# Gripping a Helical Patch: A Nanobody Against a CopG-like Protein

Let's begin with the chemical problem. The surface we want to hold is built mostly from helices, and it is mixed. There are greasy side chains, such as L23, V37, L43, I44 and I75. Among them sit acids, D26, D36, E71 and E78, and bases, R32 and R40. A binder has to bury the grease without leaving those charges unanswered.

The target is a ribbon-helix-helix protein CopG domain-containing protein from Archaea; proteins with this fold are typically DNA-binding regulators. Everything here, structures and outcomes alike, comes from computation, and nothing has been measured at the bench.

Target sequence: MSEISITAPEDIEIKIKMLAAGLHMDRSTVIRSIIDVGVRQKLIEYSLNQFMEKKVSLAKAAEIAGISIREMLDILNEKGIPLHISQKSIMKDFEAAMQ

The binder is a nanobody, numbered sequentially along the chain shown, not by an antibody scheme. Both chains have an S33 and an R40, so listen for whose residue I mean.

Starting binder sequence: EVQLVESGGGLVRAGGSLRLSCAASLRTFSFSSYSVGWFRQDPGKEREFVAAISAFSGFTSYPDSVKGRFTISKDNARNAVYLQMNNLKPEDTAVYYCAVARYYSEFPQGYKYWGQGTQVTVSS

Folding the sequences together gives this model.
């Protein structure tokens, strides 16, 4: 684990302390959980953007986001993003292999 | 639709240990992409956060009431999640549930699929 040091607005520090108290957890643990969720969310958004701009394949997007192709397909369905026919063929092959 | 099944609950004396397991009923489901949480509930009360592990970083956390006594772990090769409970106290008596989500969370509202629960009873 490496150290990251940043200056945060006082309102953010107050909210973090509120969460730590409510969750009965130390402040450091709360901060690390927030970073975990935020980084994962941003990587998913970033990788989907790269995929939609046709800069990477769906498989590469899933790799960048650190998730399986199946989960990436689920996210696309949740967001209503259509797939190209060749990409749907890859999905069918992947699902068949999972049997 | 995923069904989670908890196991390993039972009756144990105070100071003892139990290991709970969480497995998926569907063979095609994989824990590798999901954050997993353990919660517990007394009758008539809300579900209380016990432990969680992030699918993204492997980050784990626990409330102060169980920190140092409980350990969550994930075995991707066996497609299973465990909660090791040591130095059990009567206050740990509850129904324990596992649940899964895309994002790590300490809150029940962050979880999509839940197990049926397994009873843990700690006698003094």

In the starting model, the binder's CDR3 carries R102 towards the target's E71 and E78, while Y103, E106 and F107 cover greasier ground. CDR2 brings F56 and F59, with S54 and S57 hydrogen-bonding to the target's D36. This is our first template. At each swap, pause and make your guess.

## Y104K

Y104 sits in CDR3 and packs against the target's S33. The swap replaces a large aromatic ring with a flexible, positively charged chain.

In the prediction, the variant comes out behind, so the template stays. The model doesn't settle on a trustworthy placement for K104, so we have no new contacts to read, and the cause stays open.

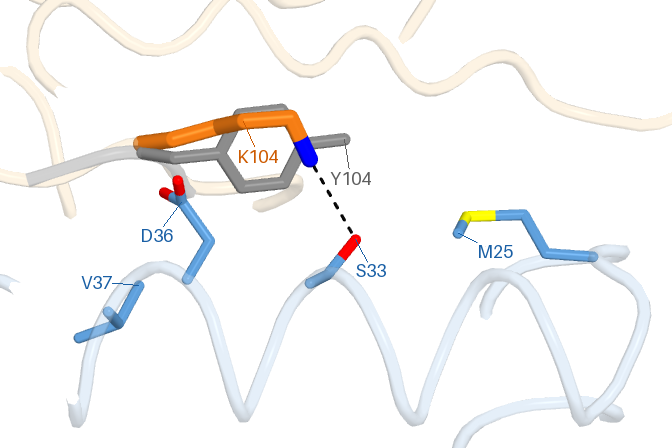
Y104K in close-up, with the old side chain in gray, the new one in orange and the target's M25, S33, D36 and V37 in blue. Throughout, dashed lines are the polar contacts of just the one model drawn; the text goes by what most predictions agree on, which may be fewer bonds.

## R102K + F107Y

Two CDR3 swaps arrive together. R102 forms salt bridges with the target's E71 and E78, packs on I44 and I75, and makes a backbone hydrogen bond to R40. F107 packs on L23. Lysine keeps the positive charge at 102; tyrosine keeps the ring at 107 but adds a hydroxyl.

The pair is predicted to bind far more weakly, and the template is unchanged. Neither new side chain gets a reliable position. Perhaps lysine, with its smaller charged group, is a poor stand-in for arginine between two acids, but the pairing keeps us from blaming either swap.

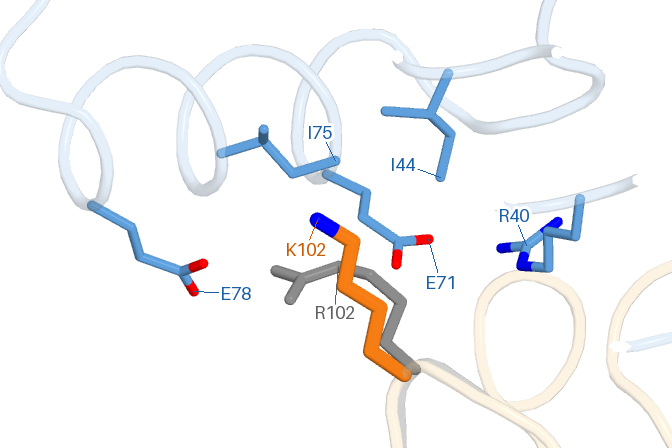
R102K laid onto the earlier design's pose, with the target's R40, I44, E71, I75 and E78.

## S33R + E106I

Now one swap in CDR1 and one in CDR3. The binder's S33 makes a backbone hydrogen bond to the target's R40. E106 packs on L23 and M25 and hydrogen-bonds to the target's own S33. Arginine brings bulk and charge to the first position; isoleucine removes charge from the second.

This one scores far below the template, which we keep. The modelled interface is too uncertain to compare contacts. One plausible factor is that isoleucine cannot replace glutamate's hydrogen bond, though S33R may matter as much.

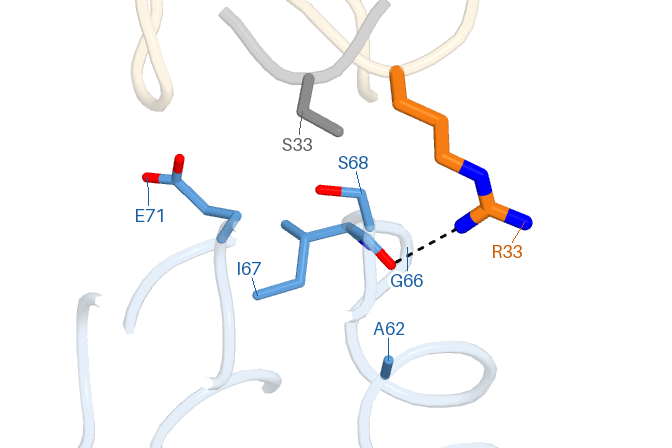
S33R in close-up, with the target's A62, G66, I67, S68 and E71.

## R102L

Back to R102, this time alone. Recall its job: salt bridges to E71 and E78, packing on I44 and I75, and a backbone hydrogen bond to R40. Leucine is greasy, so it could suit the isoleucines, but it carries no charge.

A large predicted loss follows, and the template holds. The model gives no dependable pose for L102. Still, this is a single swap, so the loss belongs to it. The likely reason is that the two glutamates are left without their positive partner.

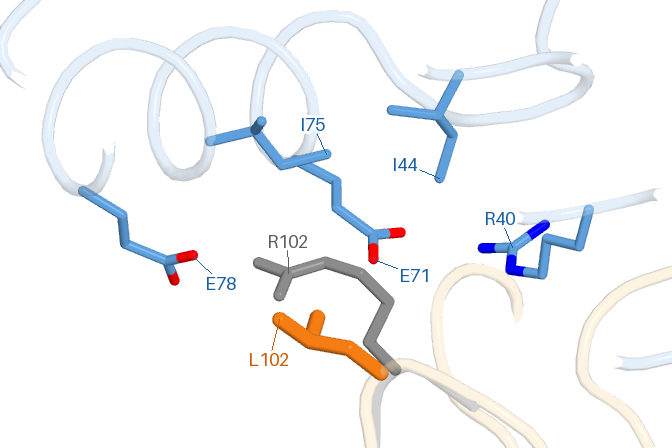
R102L laid onto the earlier design's pose, with the target's R40, I44, E71, I75 and E78.

## S61P + Y104K

Y104K returns, now with company. S61, in CDR2, only brushes the target's M25 and T29. Y104 still packs on the target's S33. Proline stiffens the backbone at 61, while lysine again trades the ring for a charge.

This pair comes out far ahead in the prediction and becomes the new template. K104 now hydrogen-bonds to both the backbone and the side chain of the target's S33, and packs on S33 and D36. A positive chain beside an acid is a sensible match. P61 makes the same light touches as the serine did.

But Y104K by itself fell behind on the starting design. The gain belongs to the pair, and since S61P is not seen alone, we can't say how the credit divides.

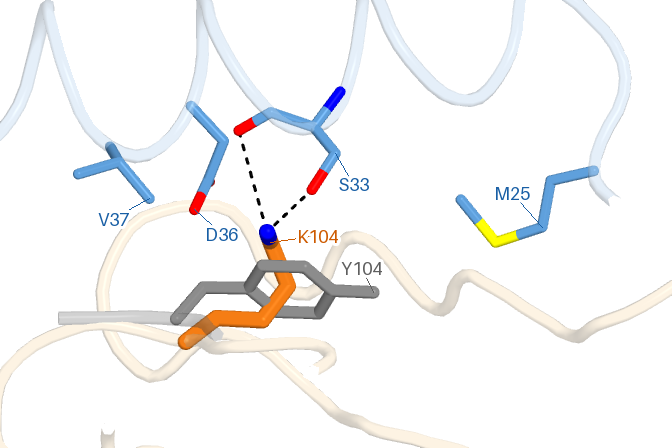
Y104K in close-up, with the target's M25, S33, D36 and V37.

## K112P

K112 lies late in CDR3 and has no lasting contact with the target. Proline removes its charge and restricts the backbone.

The variant scores below the template, so K112 stays. P112 has no lasting contact either, so direct contacts don't explain the result. A stiffer backbone may disturb the loop that holds the important side chains, but that is only an inference.

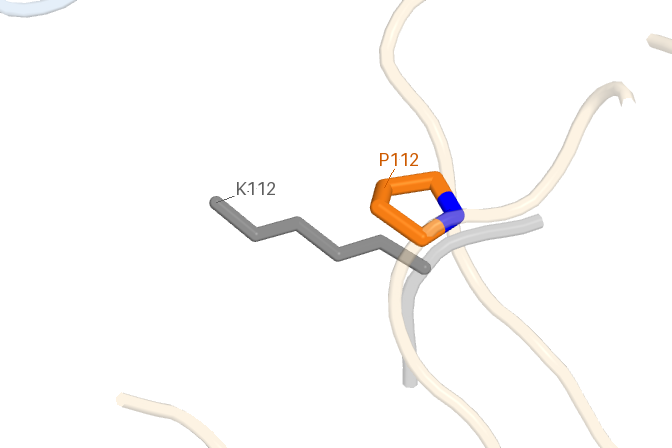
K112P in close-up, with no target residue close enough to be drawn.

## A55G

A55 is in CDR2, where it just grazes the target's R40. Glycine takes away its only side-chain carbon and leaves the backbone freer.

The swap is predicted to bind more tightly, a plain gain, and G55 joins the template. G55 itself still only grazes R40. The visible change is elsewhere: the binder's Y34, in CDR1, now packs on the target's E71. Perhaps the smaller, more flexible residue lets the interface settle a little differently, though the contacts at 55 don't show how.

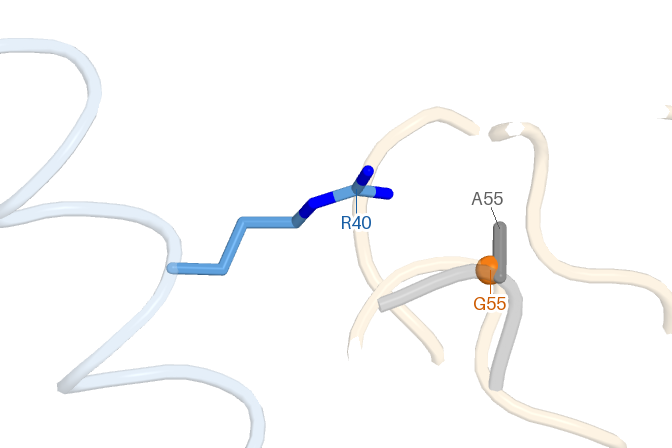
A55G in close-up, with the target's R40.

## K112P, a second time

The same swap goes onto the current template. K112 still has no steady partner on the target, and proline still means a stiffer backbone without the charge.

Here the predicted loss is large, and the template remains as it was. P112 touches nothing lasting, but R102 suffers: it loses its packing on I44 and its salt bridge with E71. That fits the idea that proline at 112 affects the shape of CDR3, so a residue can matter without touching the target.

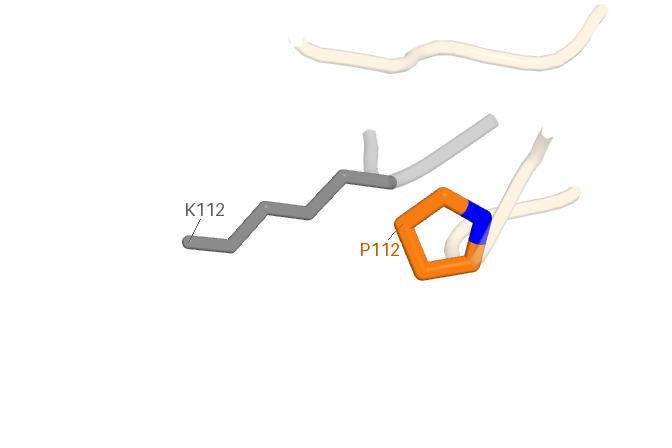
K112P on the current template, with no target residue close enough to be drawn.

## S30T

S30 is in CDR1, away from any steady contact. Threonine keeps the hydroxyl and adds a methyl group.

It finishes level with the template in the prediction, so nothing is carried forward. T30 has no steady target contact either. A small, conservative change away from the interface would be expected to do little.

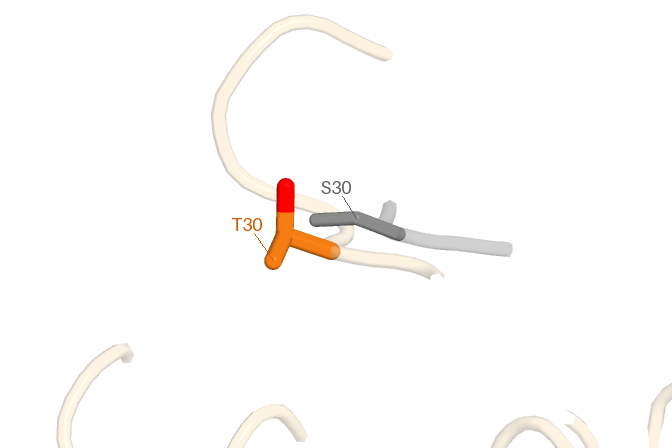
S30T in close-up, with no target residue close enough to be drawn.

## S33R

S33R comes back without a partner. On the current template, the binder's S33 does more than before: along with its backbone hydrogen bond to the target's R40, it packs on I67 and hydrogen-bonds to E71. Arginine could, on paper, pair with that glutamate.

Yet the variant is predicted to bind more weakly, and serine stays. R33 keeps the backbone hydrogen bond and packs on G66, but loses I67 and E71. Y34 picks up a hydrogen bond to E71, which evidently doesn't make up the difference. The likely trouble is size: the long side chain doesn't fit where the small serine does.

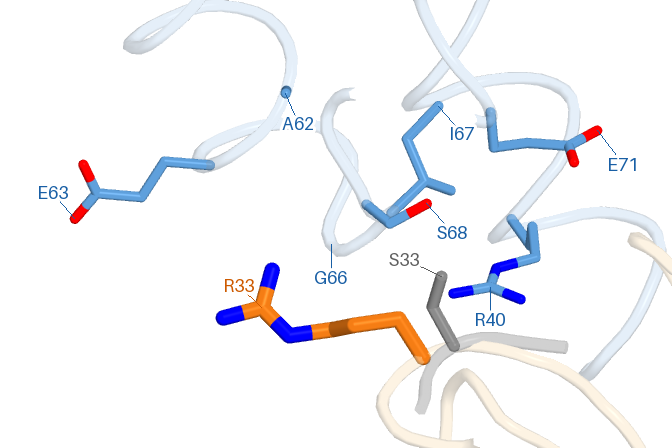
S33R in close-up, with the target's R40, A62, E63, G66, I67, S68 and E71.

## K104Y + E106I

Two CDR3 swaps again. K104 hydrogen-bonds to the backbone and side chain of the target's S33 and packs on S33 and D36. E106 packs on L23 and M25 and hydrogen-bonds to the same S33. Tyrosine restores the original ring at 104; isoleucine makes 106 greasy.

The double swap comes out behind, and the template is kept. Y104 packs on S33 and V37, and I106 keeps only L23. Elsewhere, K112 gains a salt bridge with E78 while K67 loses its own with D26. The polar hold on the target's S33 is gone from both positions, a likely part of the loss, but the swaps can't be separated.

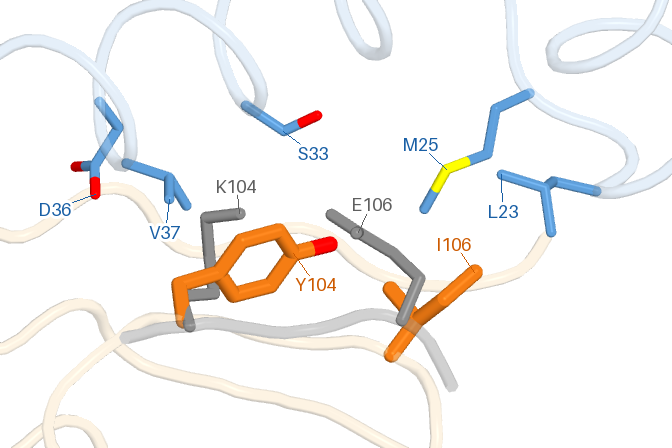
K104Y and E106I in close-up, with the target's L23, M25, S33, D36 and V37.

## F59N + K104S

F59, in CDR2, packs on the target's T29, R32 and S33. K104 has the hydrogen bonds and packing we have just met. Asparagine is polar where phenylalanine is greasy; serine is short and uncharged where lysine is long and positive.

The prediction puts this pair far behind, so neither swap is adopted. No new contacts can be read with confidence. Losing the aromatic bulk and the long charged chain together may well be costly, but we can't apportion the cost.

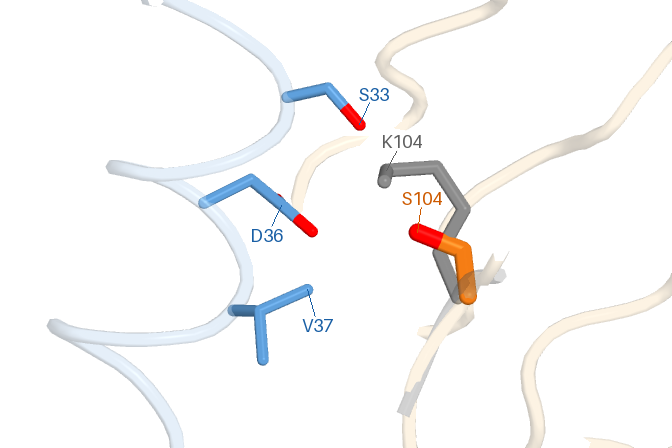
K104S laid onto the earlier design's pose, with the target's S33, D36 and V37.

## G55A + F59Y

This pair stays within CDR2. G55 grazes the target's R40, and F59 packs on T29, R32 and S33. Alanine restores the original residue at 55. Tyrosine keeps the ring at 59 and adds a hydroxyl.

The variant scores far below the template, which doesn't change. Its modelled pose is too uncertain to show what replaces the old contacts. Going back to alanine could contribute, given the gain from A55G, and the added hydroxyl may be unwelcome in a greasy contact. The pair doesn't tell us which counts for more.

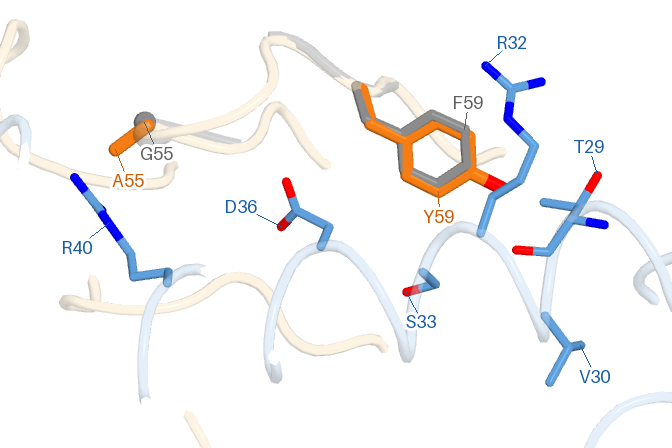
G55A and F59Y laid onto the earlier design's pose, with the target's T29, V30, R32, S33, D36 and R40.

## T28P + S33K

Both swaps are in CDR1. T28 has no steady target contact. The binder's S33 has its backbone hydrogen bond to R40, its packing on I67 and its hydrogen bond to E71. Proline stiffens the first position, and lysine lengthens and charges the second.

A predicted loss, so the template stands. P28 remains without a steady contact. K33 keeps the R40 and I67 contacts but not the hydrogen bond to E71. As with arginine, a longer side chain seems to fit less well than serine, though T28P may share the blame.

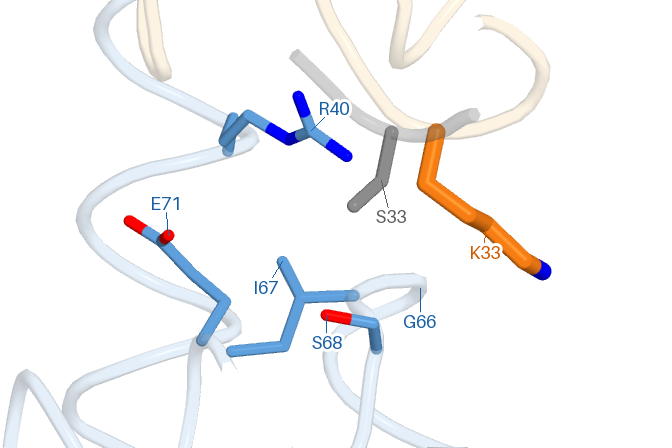
S33K in close-up, with the target's R40, G66, I67, S68 and E71.

## S35R + F56L

S35, in CDR1, lightly touches the target's R40. F56, in CDR2, packs on D36, V39, R40 and L43. The swaps put a positive charge at 35 and exchange the ring at 56 for a smaller greasy chain.

Together they are predicted to bind far more weakly, and we move on with the same template. The model can't place either residue convincingly. An arginine close to the target's own arginine invites repulsion, and leucine offers less surface than phenylalanine; either could contribute.

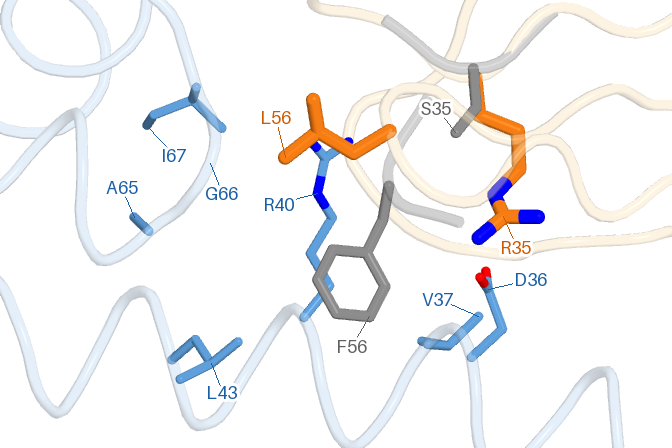
S35R and F56L laid onto the earlier design's pose, with the target's D36, V37, R40, L43, A65, G66 and I67.

## R102G

R102 again, by itself. It still bridges E71 and E78, packs on I44 and I75, and makes its backbone hydrogen bond to R40. Glycine removes the whole side chain.

The variant lands far behind in the prediction, and arginine stays. G102 keeps the backbone hydrogen bond, but the salt bridges and packing disappear. The binder's S33 also loses its backbone hydrogen bond to R40, and Y103 loses I44, while Y34 gains a hydrogen bond to D74. The surviving backbone contact is evidently not enough; the charged side chain seems to do the essential work.

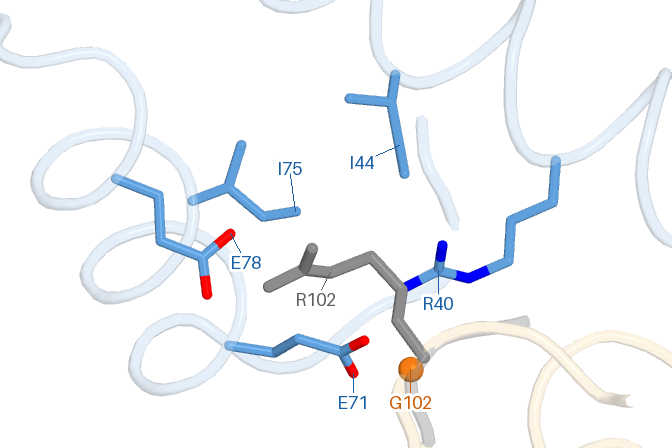
R102G in close-up, with the target's R40, I44, E71, I75 and E78.

## F59D + K104S

F59 packs on the target's T29, R32 and S33; K104 holds S33 and packs on D36. Aspartate puts a negative charge at 59, near the target's R32, and serine shortens 104.

Again a large predicted loss, with the template untouched. There is no reliable pose to interpret. Any attraction between aspartate and R32 doesn't rescue the pair, perhaps because the greasy ring is missing, but K104S clouds the verdict.

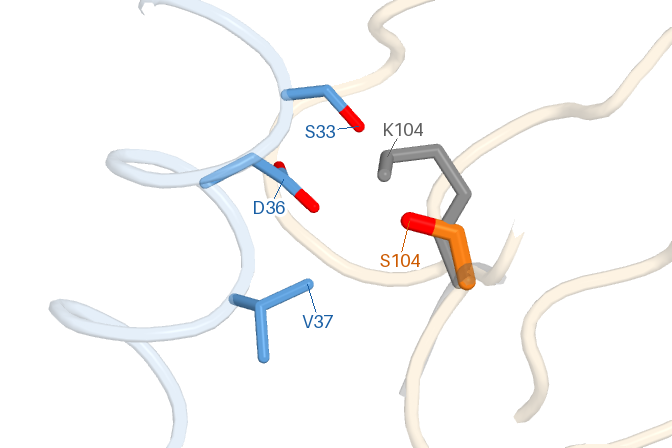
K104S laid onto the earlier design's pose, with the target's S33, D36 and V37.

## Y34K + S57G

Y34, in CDR1, packs on the target's E71. S57, in CDR2, hydrogen-bonds to D36. Lysine offers a charge near an acid; glycine has no side chain to offer.

The pair is predicted to bind far more weakly than the template, which therefore stands. K34 merely skims E71 and D74, and G57 has no steady contact. S54 loses its hydrogen bond to D36, and F56 loses its packing on D36 and V39. New contacts do appear: F49 on M25, P61 on the target's S33, and a hydrogen bond from K67 to T29. A weakened hold on D36 is the likely problem, with Y34K's share unknown.

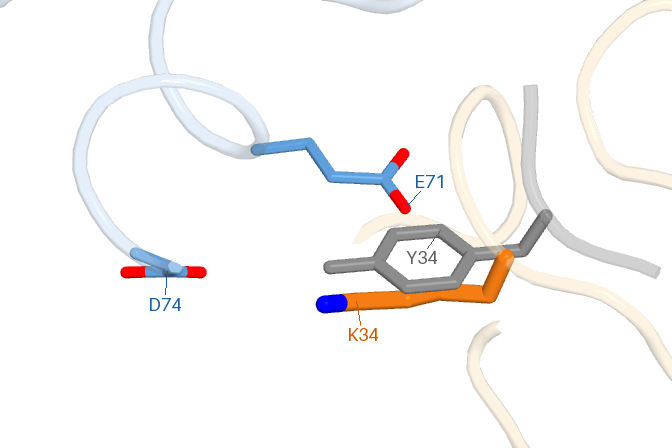
Y34K in close-up, with the target's E71 and D74.

## The final design

The rounds end here. The best design is the starting nanobody with S61P, Y104K and A55G, and it comes out far ahead of the start in the prediction. Its modelled interface earns moderate confidence, and whether it truly binds is unknown.

Final binder sequence: EVQLVESGGGLVRAGGSLRLSCAASLRTFSFSSYSVGWFRQDPGKEREFVAAISGFSGFTPYPDSVKGRFTISKDNARNAVYLQMNNLKPEDTAVYYCAVARYKSEFPQGYKYWGQGTQVTVSS

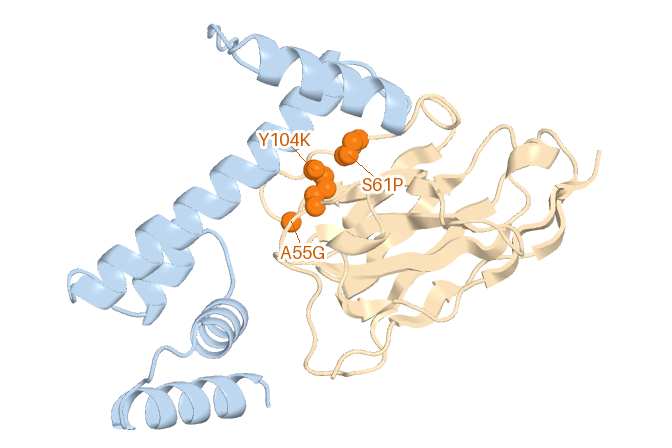
The whole final complex, with the target in pale blue, the binder in pale orange and the side chains that differ from the start as orange spheres.

## What this target wants from a binder

First, a long positive side chain between E71 and E78. The predictions favor arginine at 102: leucine and glycine each bring a large predicted loss alone, and lysine does so alongside F107Y.

Second, a small polar residue at 33 on the binder. Arginine there is predicted to be worse by itself, and lysine is worse in company with T28P. A nearby acid isn't always an invitation to add a long basic chain.

Third, aromatic bulk in CDR2. The predictions favor phenylalanine at 59, over T29, R32 and S33, and at 56, near V39 and L43. Each alternative came with another swap, so this advice is softer. S54 and S57 complement the rings by hydrogen-bonding to D36, and the one round that removes S57's side chain fares badly, again with a partner.

Fourth, a lysine at 104, reaching the target's S33 and D36, but in the right setting. It falls behind alone on the starting design and belongs to a large predicted gain with S61P. Glutamate at 106 also looks worth keeping, since isoleucine appears only in losing pairs.

Finally, mind the residues that hardly touch the target. Glycine at 55 is favored over alanine, and proline at 112 is best avoided, with a predicted loss on both templates. Meet the acids with well-placed partners, cover the grease with rings, and keep the loops able to hold both in place.